# Shaping a minibinder against a DUF736 domain

An arginine on one strand of the target offered hydrogen bonds to the binder's backbone, close to a patch of aromatic and aliphatic side chains bordered by charged loops. The target was a DUF736 domain-containing protein from Pseudomonadota, and its partner a helical minibinder of 86 residues. All structures and binding outcomes here were computed, with no affinity measurements behind them.

Target sequence: MICGNFKATDRGFHGEIRFFGASEKVEILRIDEKASDKSPDYRIVAADNESIEFGVGWLKSAKDGKPYASLKLNPVLAPDVHLRLVSTETTDKFELKVD

Starting binder, the first lead: NSGLSEEERRERERRERFKELAAYLSLLLNYDQIEAMVEAYKAGRLEEFIEGQGPAKRRRLEQVAENYGDILLEVLEFVLRRMRAQ

The predicted pose of the binder on its target:
Amino acid sequence: MICGNFKATDRGFHGEIRFFGASEKVEILRIDEKASDKSPDYRIVAADNESIEFGVGWLKSAKDGKPYASLKLNPVLAPDVHLRLVSTETTDKFELKVD
Amino acid sequence: NSGLSEEERRERERRERFKELAAYLSLLLNYDQIEAMVEAYKAGRLEEFIEGQGPAKRRRLEQVAENYGDILLEVLEFVLRRMRAQ
């Protein structure tokens, strides 16, 4: 199920997430320097206030080898919701899907 | 479609590798990093560029160079062009 459409930007991805009967504009920002392989690769923040963090994510590969960003939202906002940011046929366009 | 040939099979596989790498680089790197990587590649300094990255990114880019070296510049330039069209 698609719950958002995203466009690649110089810092990550910009788009919208539909949750809880609403939609929210977000930035998925790349974290370039990480202390360990387990640390997040992405931070999900409100587009209009990047001090508000909605969640984090990791760059992974699916079983078929296709890369995606695995996103985990803050449990307070959306408990037990796991998302994947996946590529489309258009190189700079990405879809957010419920895992 | 009918008419599958060895040439058609190889072309499909190349397109899939191209798409796979383009998605990976778009997920891993920002615009400035793609630009810097292209410049380093063309200057014959790609290995130096990769060695200068932090440990996690270096490992990921080393694997990219090992597995996709034959199409790496072509994909980097494609991704950069698409990002600039934003």

## The end of helix 1 and the adjoining loop

After Leu27Tyr in helix 1, the binder showed a large predicted loss in affinity relative to the current lead. The leucine had nestled among the target's Phe13, Leu59, Pro67, Tyr68 and Phe94, and the variant had no reliable pose. This hydrophobic pocket probably could not accommodate a long ring ending in a hydroxyl.

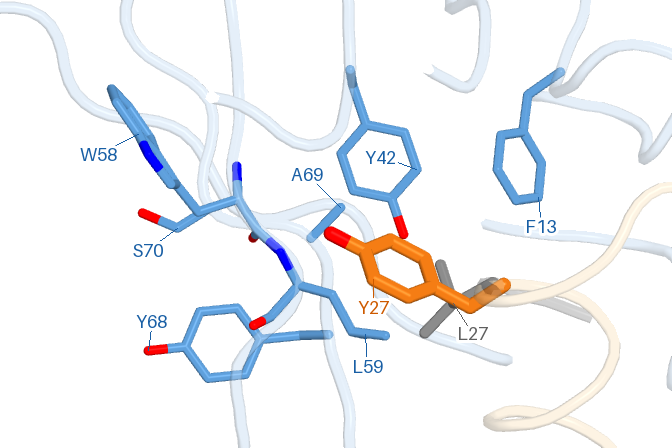
Leu27Tyr overlaid on the earlier pose near target Phe13, Tyr42 and Leu59, with the old side chain gray, the new one orange and target residues blue. Here and below, any dashes link polar atoms that lie close in one sampled model; the text goes by what most predictions agree on, which may be fewer bonds.

The binder carrying Asn30Ile, in the following loop, fell far short of the current lead in predicted binding. Asparagine had rested against target Asp10; with isoleucine, no dependable complex emerged. A branched hydrocarbon may have suited these polar surroundings poorly.

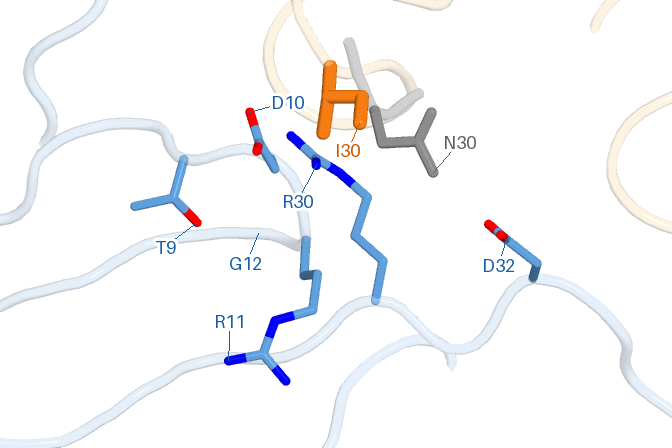
Asn30Ile with target Asp10, Arg11, Arg30 and Asp32.

With Leu29Lys in the same loop, the design was predicted to be a much weaker binder. The leucine's backbone had hydrogen-bonded to target Arg30, and the variant could not be placed with confidence. Lysine has the same backbone, so that contact alone did not explain the loss.

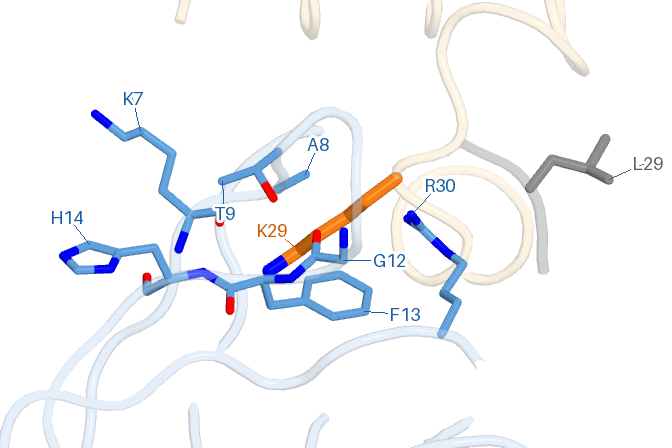
Leu29Lys overlaid on the earlier pose near target Phe13 and Arg30.

Ala23Gly, in helix 1, was predicted to reduce affinity. Alanine had leaned on target Pro67, whereas glycine only grazed Pro67 and Ser87. Removing the methyl group plausibly cost both packing and helix stability.

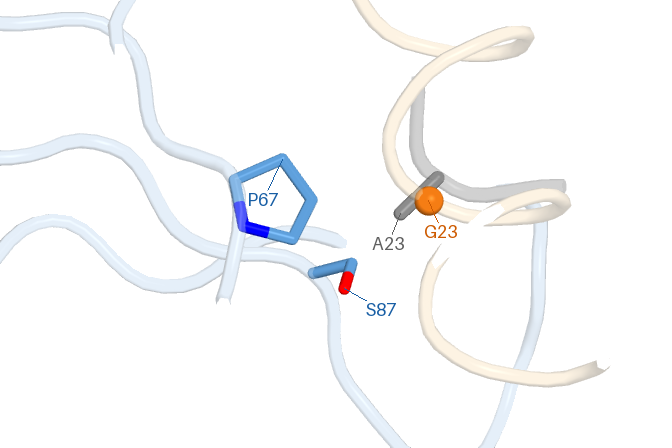
Ala23Gly with target Pro67 and Ser87.

Ser26Met, also in helix 1, brought a large predicted gain and became the current lead. Methionine kept serine's backbone bond to target Arg30 and contact with Phe94, while reaching Thr91 and Asp92. Its flexible, nonpolar chain probably covered surface that serine could not. Binder Asn30 gained a hydrogen bond to target Arg30, and binder Arg82 a salt bridge to Asp92, although Leu27 lost its own bond to that arginine.

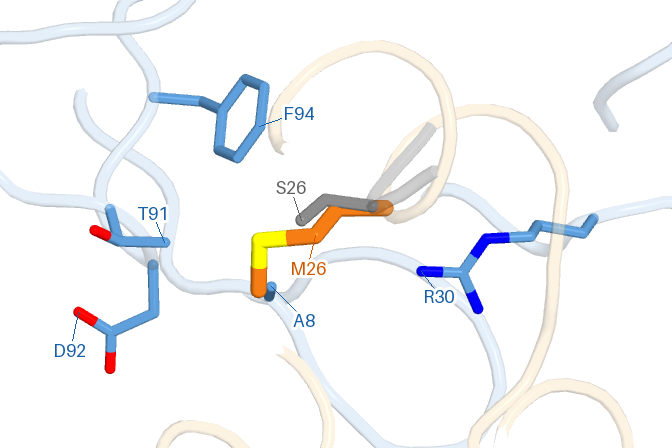
Ser26Met with target Arg30, Thr91, Asp92 and Phe94.

## Helix 1 and its neighbours in helices 2, 4 and 5

A binder combining Tyr24Lys, Met26Arg, Leu28Phe and Arg59Gln greatly underperformed the current lead in predicted binding. In helix 1, Lys24 lost contact with target Leu59, Arg26 lost Thr91 and Asp92, and Phe28 still met Leu59. In helix 4, Gln59 gave up the salt bridge to target Asp37. No single substitution could be blamed.

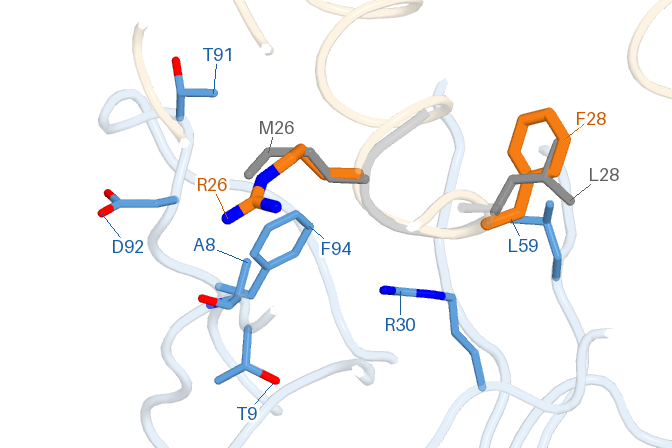
Met26Arg and Leu28Phe with target Arg30, Leu59 and Phe94.

Carrying Tyr31Met in helix 2, the design was predicted to bind more strongly, and it became the current lead. Tyrosine had simply lain against target Asp10; methionine added a backbone-to-backbone hydrogen bond there. Binder Met83 also settled onto target Ala8 and Thr9. Removing the bulky ring may have let the partners approach more closely.

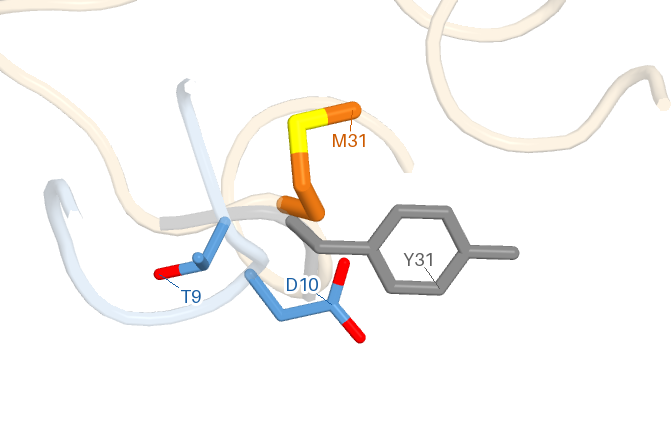
Tyr31Met with target Thr9 and Asp10.

Together, Ala23Gly, Asn30Phe, Arg60Lys and Arg84Pro were predicted to reduce affinity sharply, leaving no credible pose. Binder Asn30 had bonded to target Arg30, and Arg60 in helix 4 had paired with Asp41, while Ala23 and Arg84 had made only glancing contacts. Proline could also have disturbed helix 5, but the causes were inseparable.

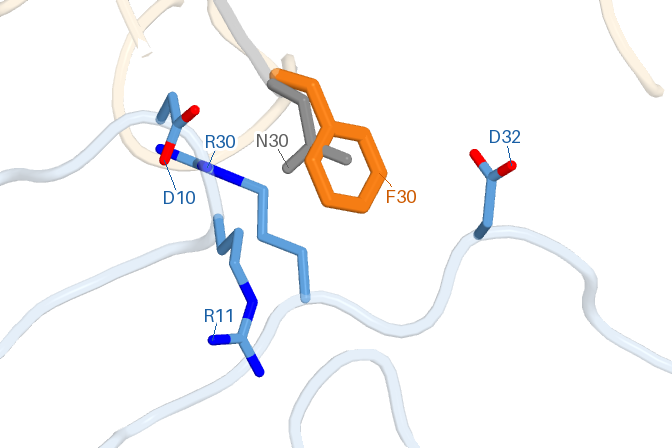
Asn30Phe with target Asp10, Arg11, Arg30 and Asp32.

After Tyr24Phe in helix 1, predicted affinity fell steeply. The ring still lay against target Leu59 and Pro67, yet binder Asn30 lost its bond to target Arg30, and Met31 lost its hold on Asp10. The local contacts did not reveal why the hydroxyl mattered.

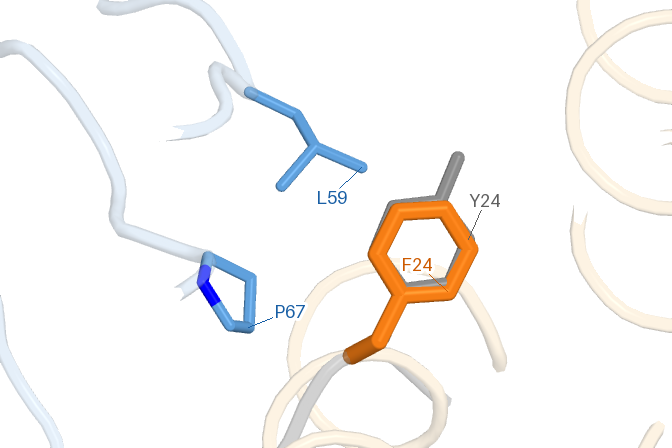
Tyr24Phe with target Leu59 and Pro67.

The binder carrying Arg59Lys in helix 4 roughly matched the current lead in predicted binding and was not adopted. Both side chains formed a salt bridge with target Asp37, suggesting that either positive group could serve.

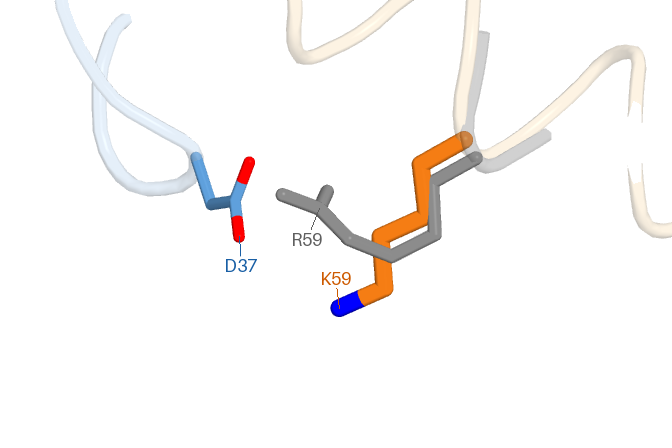
Arg59Lys with target Asp37.

With Gly3Ser, Leu27Phe, Met31Tyr and Phe78His, the design was predicted to be a weaker binder. Position 3 stayed clear of the target. Phe27 extended the pocket contacts to target Ala69 and Leu85, and His78 in helix 5 traded packing on Thr91 for a hydrogen bond. Tyr31 lost the backbone bond to Asp10, and Met83 left Ala8 and Thr9. This reversal of the earlier gain may have contributed, leaving phenylalanine's own effect at 27 unresolved.

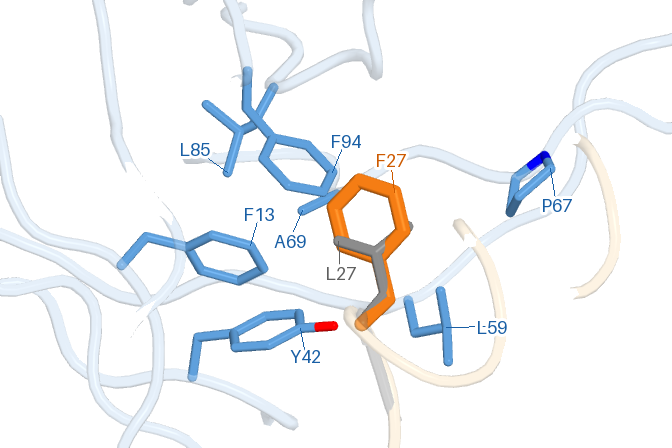
Leu27Phe with target Phe13, Ala69, Leu85 and Phe94.

## The polar rim and the edge of the hydrophobic patch

Asn30Arg, in the loop after helix 1, was predicted to reduce affinity. The new arginine formed a salt bridge with target Asp32 but gave up asparagine's contact with target Arg11 and hydrogen bond to target Arg30. Like the isoleucine trial, this suggested a preference for a compact, neutral, polar side chain.

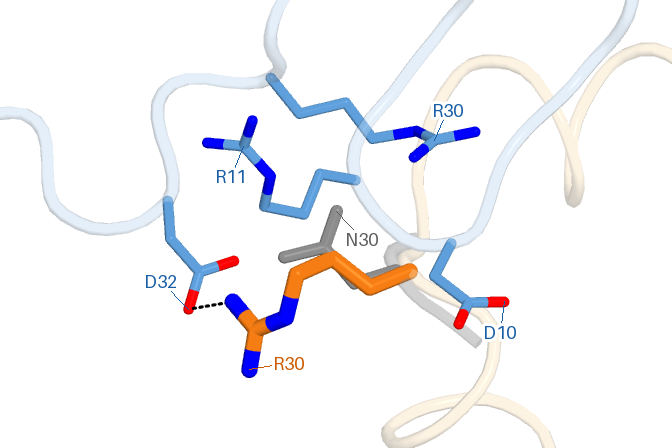
Asn30Arg with target Asp10, Arg11, Arg30 and Asp32.

After Glu20Leu, Gln33Asp, Gln53Arg and Arg84Glu, the binder showed a predicted gain in affinity and became the current lead. Leu20 in helix 1 lay against target Lys66, which glutamate had only brushed. Arg53, in a loop, grazed target Glu33, while Glu84 made no lasting contact. Binder Gly54 and Gln86 gained hydrogen bonds to target Glu33 and Ala8, respectively, and Ala23 settled against Pro67. Asp33, however, exchanged a hydrogen bond to target Asp32 for a close approach of like charges. The credit belonged to the set.

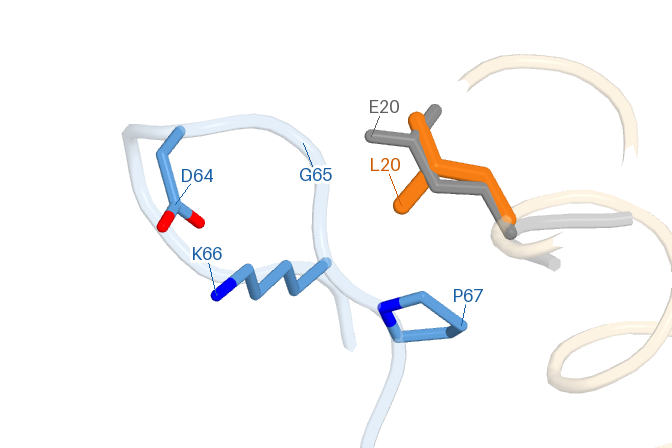
Glu20Leu with target Asp64, Lys66 and Pro67.

A binder bearing Met26Asp, Met31Leu, Arg53Met and Gly69Pro fell far below the current lead in predicted binding, and its pose shifted. Asp26 lost contact with target Asp92, possibly through charge repulsion, and binder Arg82 lost its salt bridge there. Leu31 preserved the contacts with Asp10, while neither Met53 nor Pro69 held onto the target. Individual effects remained unknown.

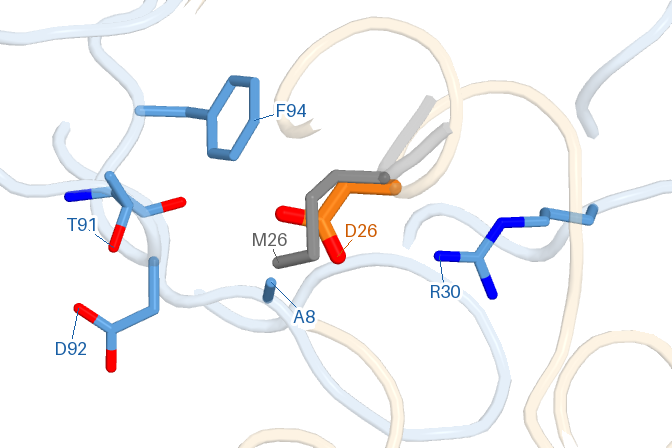
Met26Asp with target Arg30, Asp92 and Phe94.

Carrying Asp33Pro in helix 2, the design was predicted to bind much more weakly. The substitution removed a negative charge beside target Asp32, but no reliable pose remained. Proline, rigid and lacking an amide hydrogen, may have distorted the helix.

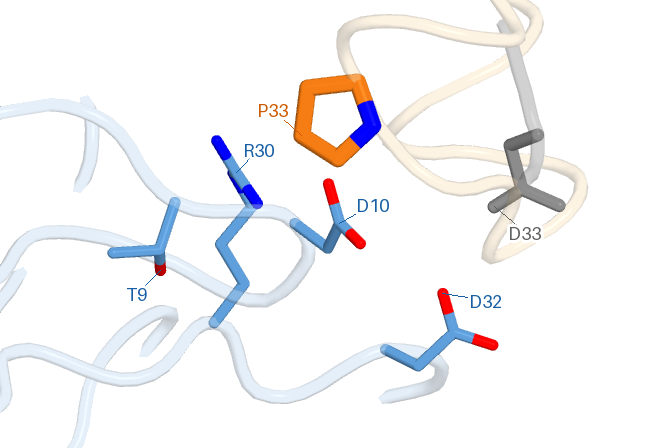
Asp33Pro overlaid on the earlier pose near target Asp10, Arg30 and Asp32.

## The surface around target Leu59 and Pro67

Arg60Tyr, in helix 4, was predicted to reduce affinity greatly. Arginine had paired with target Asp41 despite the nearby positive charge of Lys34. Tyrosine retained contact with target Leu59 and bonded to its backbone, but the salt bridge vanished, as did the bonds from binder Gly54 to Glu33 and Gln86 to Ala8. The new bond apparently could not compensate.

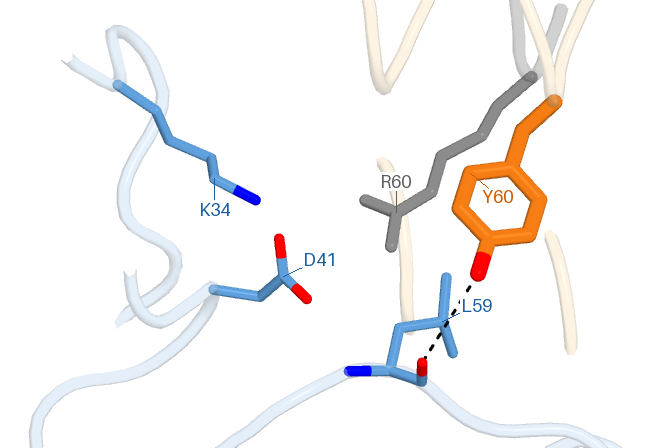
Arg60Tyr with target Lys34, Asp41 and Leu59.

After Tyr24Leu in helix 1, the binder showed a predicted loss in affinity. Leucine reached target Pro67 but no longer Leu59, and binder Gly54 and Ala56 lost their contacts with Glu33 and Lys34. Reach alone could not explain this position, since phenylalanine had retained both local contacts and suffered a larger loss.

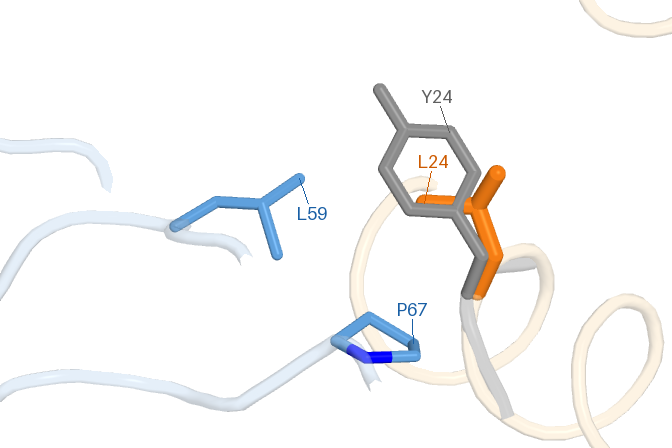
Tyr24Leu with target Leu59 and Pro67.

The binder carrying Tyr24Glu greatly underperformed the current lead in predicted binding. Glutamate likewise kept only target Pro67, and binder Ala23, Gly54 and Ala56 lost contacts. A charge was probably unwelcome on this nonpolar surface, where tyrosine's ring and hydroxyl together seemed to fit best.

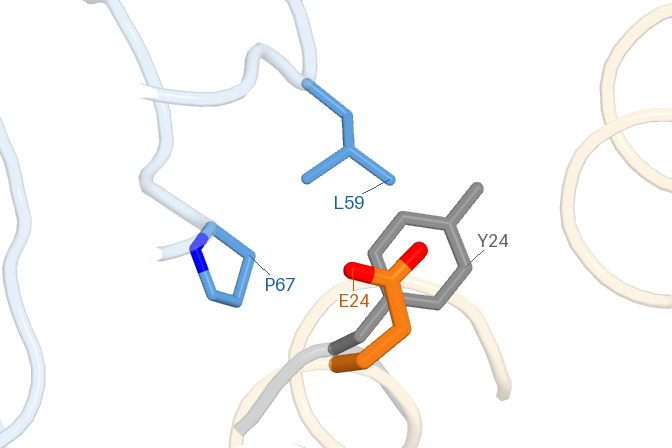
Tyr24Glu with target Leu59 and Pro67.

With Leu27Tyr, Leu29Gln, Lys57His and Met83Leu, the design was predicted to be a far weaker binder and had no dependable pose. The original residues had, respectively, filled the pocket, bonded through the backbone to target Arg30, paired with Asp32 and covered Ala8 and Thr9. Leu27Tyr had been similarly damaging alone and could have sufficed here.

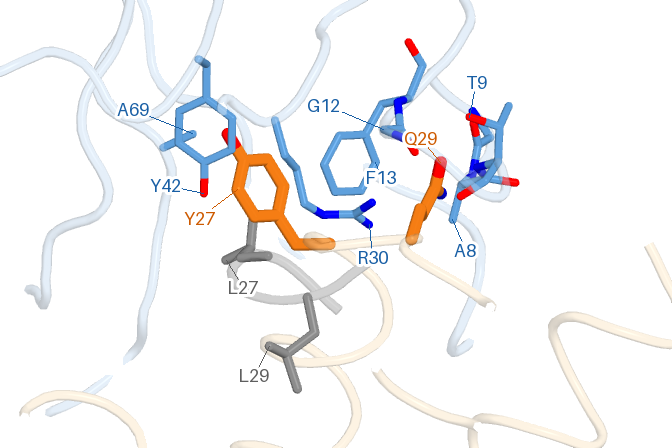
Leu27Tyr and Leu29Gln overlaid on the earlier pose near target Phe13, Arg30 and Tyr42.

## The whole interface

The best design carried Glu20Leu, Ser26Met, Tyr31Met, Gln33Asp, Gln53Arg and Arg84Glu. It was predicted to bind far better than the starting binder, with a confidently modelled interface.

Final binder: NSGLSEEERRERERRERFKLLAAYLMLLLNMDDIEAMVEAYKAGRLEEFIEGRGPAKRRRLEQVAENYGDILLEVLEFVLRRMEAQ

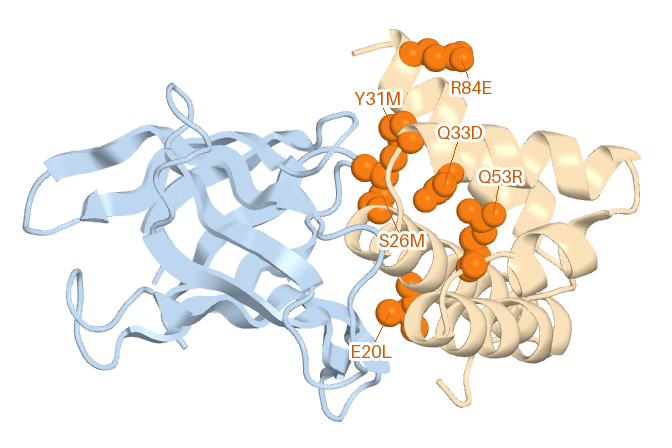
The final complex, with the target pale blue, the binder pale orange and side chains differing from the start as orange spheres.

The predictions favored a closely fitted hydrophobic centre on binder helix 1: leucine at 27 in the pocket by target Phe13, methionine at 26 over Phe94, tyrosine at 24 across Leu59 and Pro67, and alanine at 23. Beyond that helix, they favored leucine at 29 and asparagine at 30 beside target Arg30, and methionine rather than tyrosine at 31 against Asp10. On helix 4, they favored arginine at 60 facing target Asp41, and accepted arginine or lysine at 59 facing Asp37.

The choices to avoid, on the same predictions, were tyrosine at 27 or 60, glycine at 23, lysine at 29, isoleucine or arginine at 30, proline at 33, and every tested replacement of Tyr24. A new salt bridge or hydrogen bond did not improve predicted binding in the trials where it displaced these established contacts.